# A minibinder for a gamma-butyrobetaine hydroxylase-like domain

The target is a gamma-butyrobetaine hydroxylase-like N-terminal domain-containing protein from Pseudomonadota.

Target sequence: MTQPPLRLRNSARDGWLMLEWADGAVSRIDHARLRAACPCAQCRAQRLRGRIVAAEQGVRLRDIRLQGYGVQLLFDDGHERGIYPWSYLRDEL

Starting binder, 85 residues: SPAEELANALFDEVQALKNYVFDITEAHKKLSLDEKDAVFDELQDLFMGFGDVLEENPEDMDKMMEAAKEVLAKFQKIAEKVLAA

Modelled complex:
């Protein structure tokens, strides 16, 4: 189980989420990339079916709900169904 | 803490069964895309509801276990329906 980050920083202005991991690694992930890579069942199914899950570059996080295993990310396009485990954020994005 | 360790273990177990049901549903040869999408909506709704219980009750281990048991049972019933289809 990947541990939670030591720090999580969000920039609505610049459209990125930054995670500082315990081993000193840093992830900086654009909001548009987070939206396109949403791991919810519907988004995953679309990607497996070969459909392009494109996100507008201007999409922004509306809310971030921290949990012990990861985060739920709520986007300003109304998409709220993604739960992102820490391992997904660190290893896949 | 023991509660955090339990929540993480329950999350992993629930996610593993959810992923199994997702996989057998997506691979199913007779279900329509609409039928598969309905299963995926239900899986995601149940998973989010389980996550809500963990978030709202971070130190209540009994409530966490009850929620995991309930959602796992629901996932199992969905799997049985998919396999029988």
């Amino acid at each position: 189980m990947t541990q939670p980050p030591l720090r999580l920083r969000n920039s609505a202005r610049d459209g990125w989420l930054m995670l500082e991991w315990a081993d000193g690694a840093v992830s900086r992930i654009d909001h548009a990339r987070l939206r396109a890579a949403c791991p919810c069942a519907q988004c995953r199914a679309q990607r497996l079916r070969g459909r392009i899950v494109a996100a507008e570059q201007g999409v922004r996080l509306r809310d971030i709900r921290l949990q012990g295993y990861g985060v739920q990310l709520l986007f300003d396009d109304g998409h709220e169904r993604g739960i992102y485990p820490w391992s997904y954020l660190r290893d896949e994005l | 803490s023991p509660a955090e360790e339990l929540a993480n273990a329950l999350f992993d177990e629930v996610q593993a069964l959810k992923n199994y049901v997702f996989d057998i549903t997506e691979a199913h040869k007779k279900l329509s895309l609409d039928e598969k999408d309905a299963v995926f909506d239900e899986l995601q709704d149940l998973f989010m509801g389980f996550g809500d219980v963990l978030e709202e009750n971070p130190e209540d281990m009994d409530k966490m276990m009850e929620a995991a048991k309930e959602v796992l049972a629901k996932f199992q019933k969905i799997a049985e329906k998919v396999l029988a289809a």

The binder lays two helices across the site. A helical stretch of the target offers nonpolar A41, A45 and L48, flanked by Q42, R44 and R49. Nearby, its strands and loops present Y69, I83 and P85, bordered by R65, Q67 and R81. All structures and outcomes here are model predictions, and experiments might show otherwise. Each design is compared with its parent, the best design up to that point.

## F22Y

There is reason to expect that F22Y weakens binding. In binder helix 1, F22 rests against target A41, R44, A45 and L48. The tyrosine variant cannot be placed reliably on the target, perhaps because its added hydroxyl lacks room or a polar partner. The parent stays.

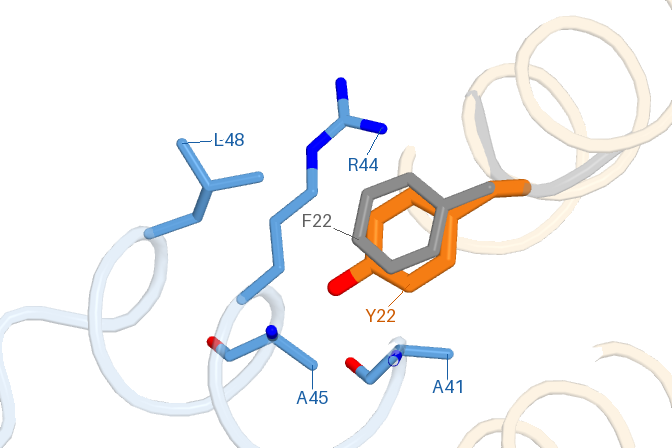
F22Y laid onto the parent's pose, with the old side chain gray, the new one orange, and target A41, R44, A45 and L48 blue. In every panel, a dashed line is a polar contact in that particular model; only those that persist from model to model count as bonds in the text.

## E55R

The binder bearing E55R far outperforms the parent in predicted binding. In binder helix 2, E55 only grazes target R65 and Q67, whereas arginine lies against both. Its long chain and flat guanidinium group may add enough contact to outweigh the like charge of target R65. This design becomes the parent.

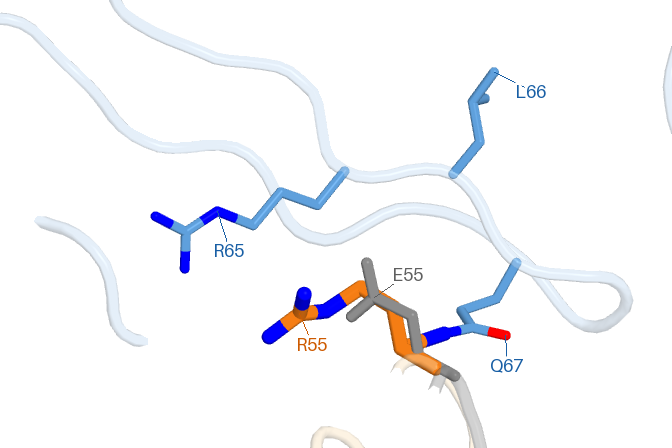
E55R beside target R65, L66 and Q67.

## F22W

With F22W in place, modelled binding is far weaker than the parent's. No dependable pose emerges once tryptophan replaces the ring seated on target A41, R44, A45 and L48. Both larger aromatics fare worse, suggesting a space that phenylalanine already fills. Binder F22 is kept.

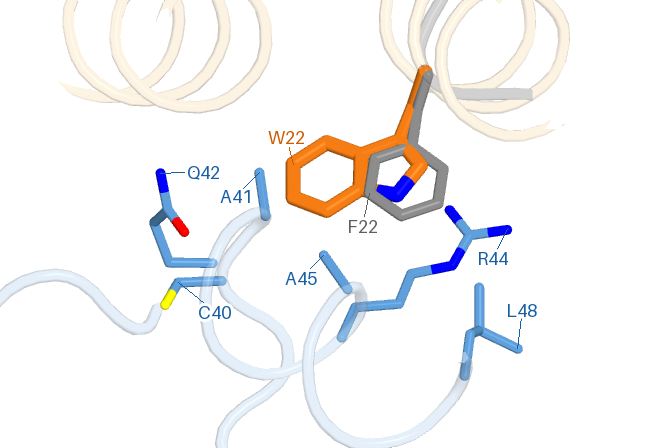
F22W laid onto the parent's pose near target A41, R44, A45 and L48.

## F40E and D45E

Taken together, F40E and D45E appear to disfavor binding in the model. In binder helix 2, position 40 trades contact with target A41 and A45 for a salt bridge to target R49, while position 45 still pairs with target R81. Binder D37 also loses its backbone hydrogen bond to target Q42. Uncovering the alanines may cost more than the new bridge returns, though neither swap is isolated. Both are dropped.

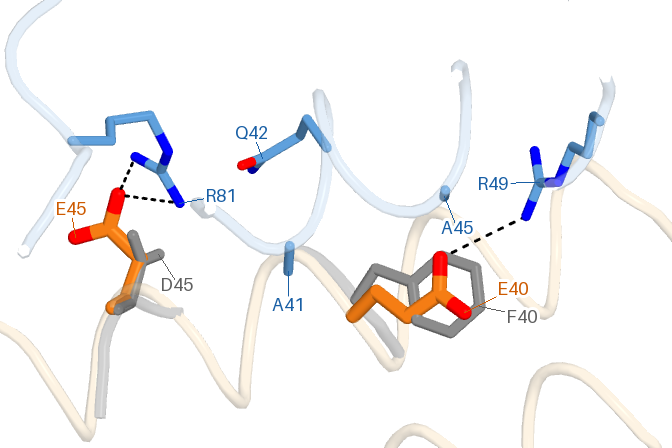
F40E and D45E with target A41, Q42, A45, R49 and R81.

## N19Y

N19Y is expected to make binding weaker. In binder helix 1, N19 hydrogen-bonds to target R44, while tyrosine simply leans on it. The ring may be a poor substitute for that polar contact, and the parent stands.

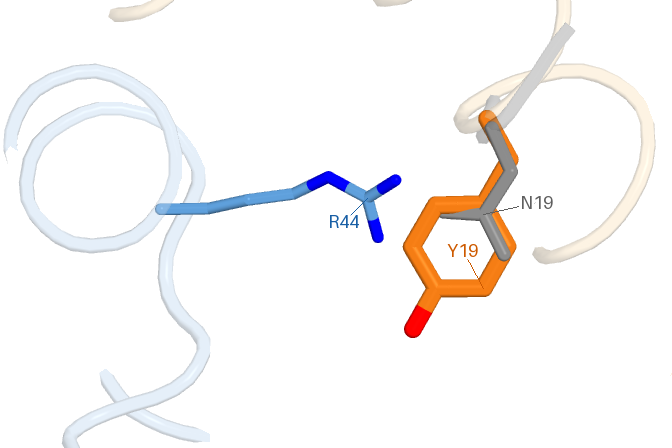
N19Y beside target R44.

## L33V and M48F

The binder bearing L33V and M48F falls far below the parent in the predictions. In binder helix 2, L33 contacts target R49 and M48 contacts target R81, but the variant has no reliable placement. Valine may be too short or phenylalanine too rigid, and their effects cannot be separated. Neither is kept.

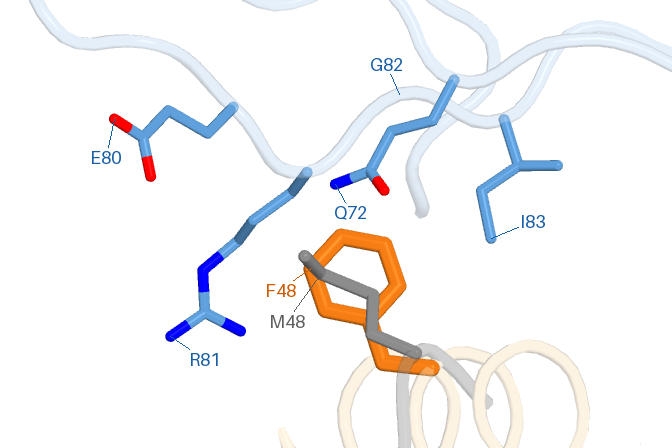
M48F near target Q72, E80, R81 and I83.

## D37L and F40V

With D37L and F40V in place, computed binding is far weaker. Binder D37 has a salt bridge to target R49 and a backbone hydrogen bond to target Q42, while binder F40 covers target A41 and A45. The variant's pose is uncertain, but losing both a charge and a broad ring plausibly undermines helix 2's hold. The parent is retained.

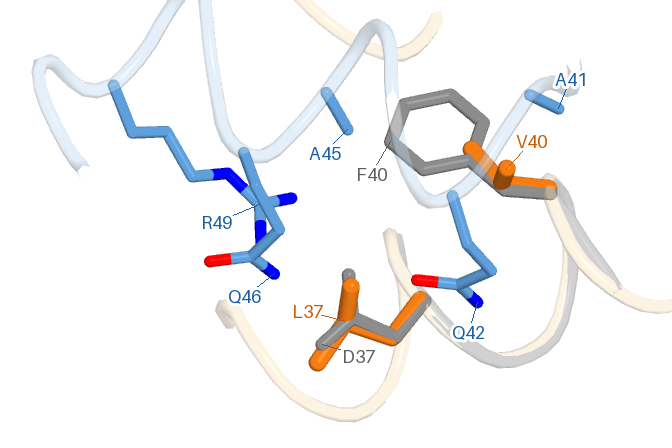
D37L and F40V laid onto the parent's pose near target A41, Q42, A45 and R49.

## L17K and Q44E

As a pair, L17K and Q44E appear to reduce predicted binding. Binder position 17, in helix 1, has no lasting target contact with either residue. In helix 2, binder Q44 hydrogen-bonds to the backbone of target A41 and R81. Glutamate, lacking the amide donor, loses the bond to R81, although it gains packing against A41 and binder F40 reaches target Q42. The lost bond may matter, or lysine may disturb the binder's fold. Both swaps are discarded.

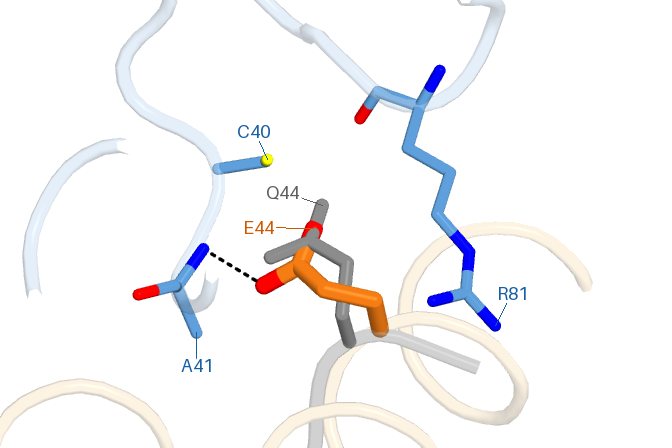
Q44E with target C40, A41 and R81.

## F11M

There is reason to expect weaker binding from F11M. In binder helix 1, F11 spans target Y69, I83 and P85, of which methionine retains only Y69. A broad ring seems to cover this patch better than a slender chain, so the parent stays.

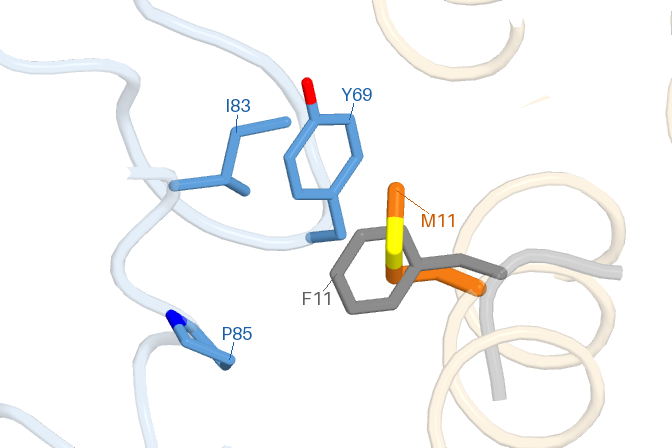
F11M against target Y69, I83 and P85.

## D37H and D41E

The binder bearing D37H and D41E is predicted to underperform the parent by a wide margin. These helix 2 aspartates pair with target R49 and R81, respectively, and both hydrogen-bond to target Q42. The variant yields no trustworthy pose. Histidine removes a negative charge and glutamate displaces one, but the cause remains unresolved. Neither carries forward.

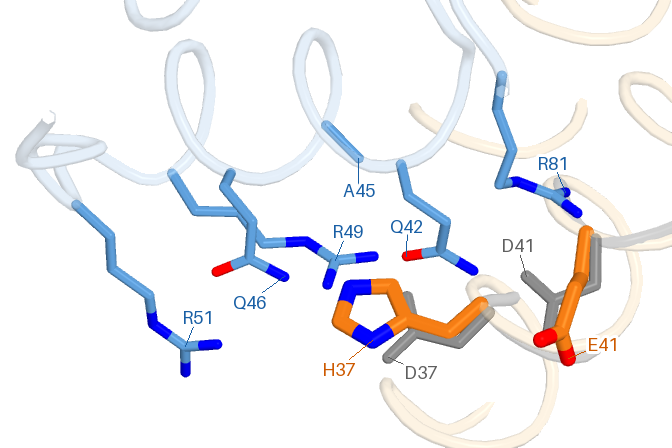
D37H and D41E laid onto the parent's pose near target Q42, R49 and R81.

## G51V

With G51V in place, predicted binding is stronger than the parent's. In binder helix 2, G51 hardly reaches target Q67 and Y69. Valine settles against target I83, which binder M48 now contacts too, probably filling a nonpolar gap. This design becomes the parent.

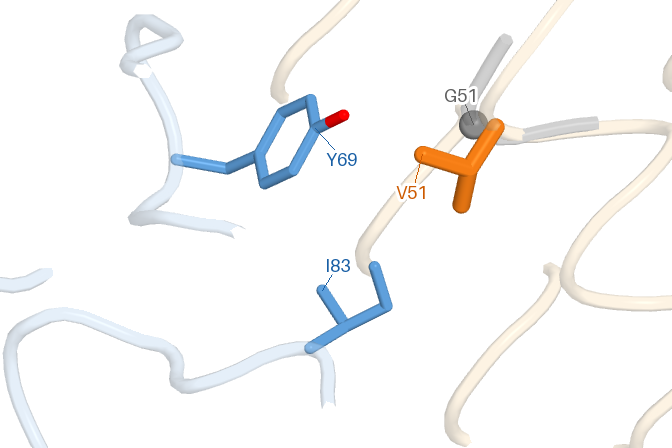
G51V beside target Y69 and I83.

## D41E and D45G

Together, D41E and D45G appear to disfavor modelled binding. Binder E41 keeps the hydrogen bond to target Q42 and the salt bridge to target R81, but loses packing on the former and a backbone hydrogen bond to the latter. Binder G45 gives up its position's bridge to R81. Binder N8 and M48 also lose contact with target G68 and I83, respectively. Glycine may loosen helix 2, though it is not tested alone. The parent stands.

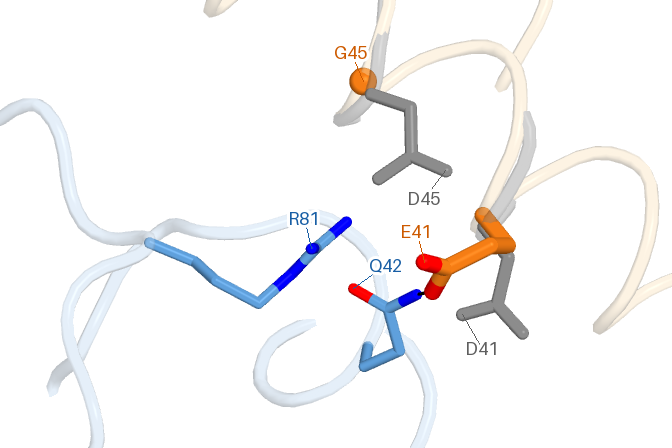
D41E and D45G with target Q42 and R81.

## Q15L and D41E

Q15L with D41E is expected to strengthen binding. Binder position 15, in helix 1, only brushes target P85 before and after. Binder E41 retains just a glancing contact with target Q42 and R81, to which aspartate was bonded. The contacts do not explain the gain, and neither swap can take sole credit. Both enter the parent.

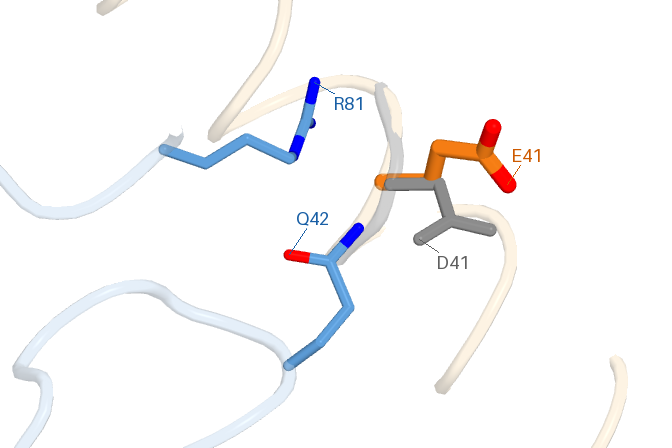
D41E beside target Q42 and R81.

## D45L

The binder bearing D45L performs like the parent in the model. Leucine gives up the salt bridge to target R81, and binder M48 loses contact with target I83. The bridge therefore seems dispensable in this setting. The parent keeps D45.

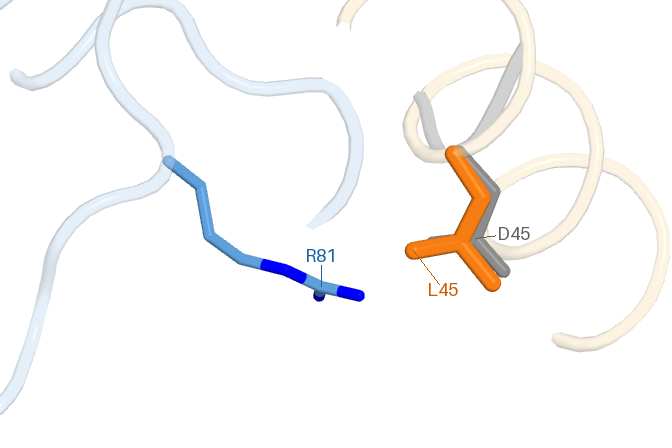
D45L beside target R81.

## E4S and E26A

With E4S and E26A in place, computed binding is about the same. In binder helix 1, position 4 loses a faint contact with target G68, while position 26 loses its salt bridge to target R49 and most contact with target L48. Solvent exposure may make these interactions worth little. The parent is unchanged.

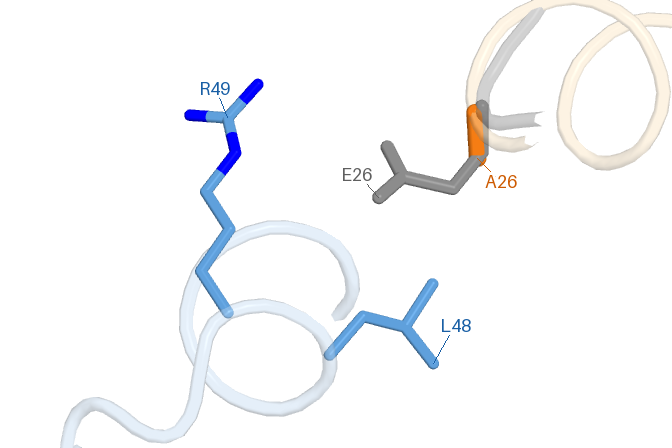
E26A near target L48 and R49.

## A7E and F40Y

In combination, A7E and F40Y appear neutral for predicted binding. In binder helix 1, A7 has no steady partner, whereas glutamate hydrogen-bonds to target Q67 and lies against target Y69. Binder Y40 covers target A41 and A45 as phenylalanine does, and binder N8 loses contact with target G68. Gains and losses may cancel, and neither swap is adopted.

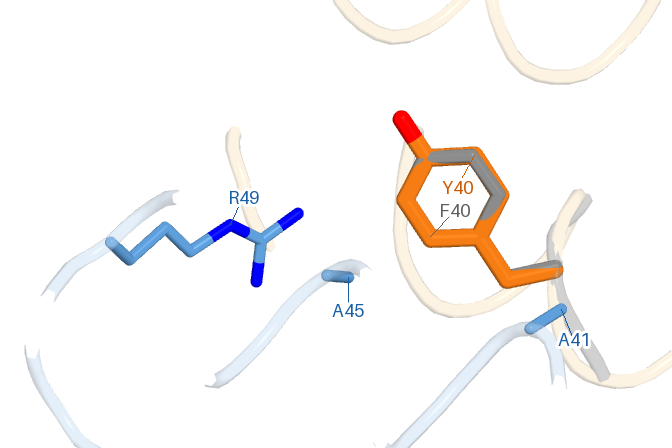
F40Y with target A41, A45 and R49.

## D23Q

There is reason to expect that D23Q makes binding weaker. In binder helix 1, D23 forms a salt bridge with target R44, which neutral glutamine scarcely reaches. This charge pair seems to matter, and D23 stays.

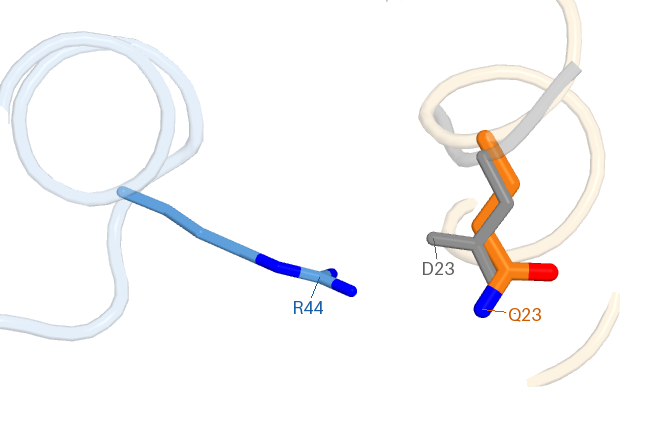
D23Q beside target R44.

## The resulting binder

The best design carries Q15L, D41E, G51V and E55R. Its modelled interface is confident, and its predicted binding is far better than that of the start.

Final sequence: SPAEELANALFDEVLALKNYVFDITEAHKKLSLDEKDAVFEELQDLFMGFVDVLRENPEDMDKMMEAAKEVLAKFQKIAEKVLAA

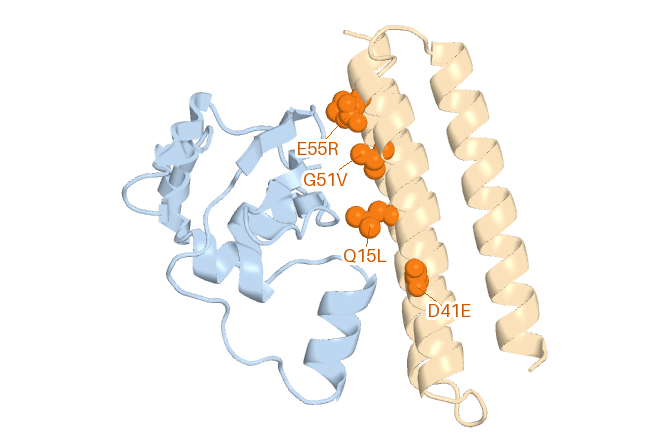
The final complex, with the target pale blue, the binder pale orange, and side chains that differ from the start as orange spheres.

## What the target wants

The predictions favor a nonpolar center: binder F22 and an aromatic residue at 40 over the target helix, F11 across target Y69, I83 and P85, and V51 against target I83. At the edges, they favor binder R55 along target R65 and Q67, D23 opposite target R44, and asparagine over tyrosine at 19. Paired swaps give less direct support for keeping binder L33, D37, Q44 and M48, and for combining L15 with E41. The salt bridges from binder positions 26 and 45 appear more negotiable.

The predictions disfavor enlarging binder F22, replacing F11 with methionine or neutralizing D23. With less certainty, they also count against removing the ring at binder position 40, the charge at 37 or the amide at 44.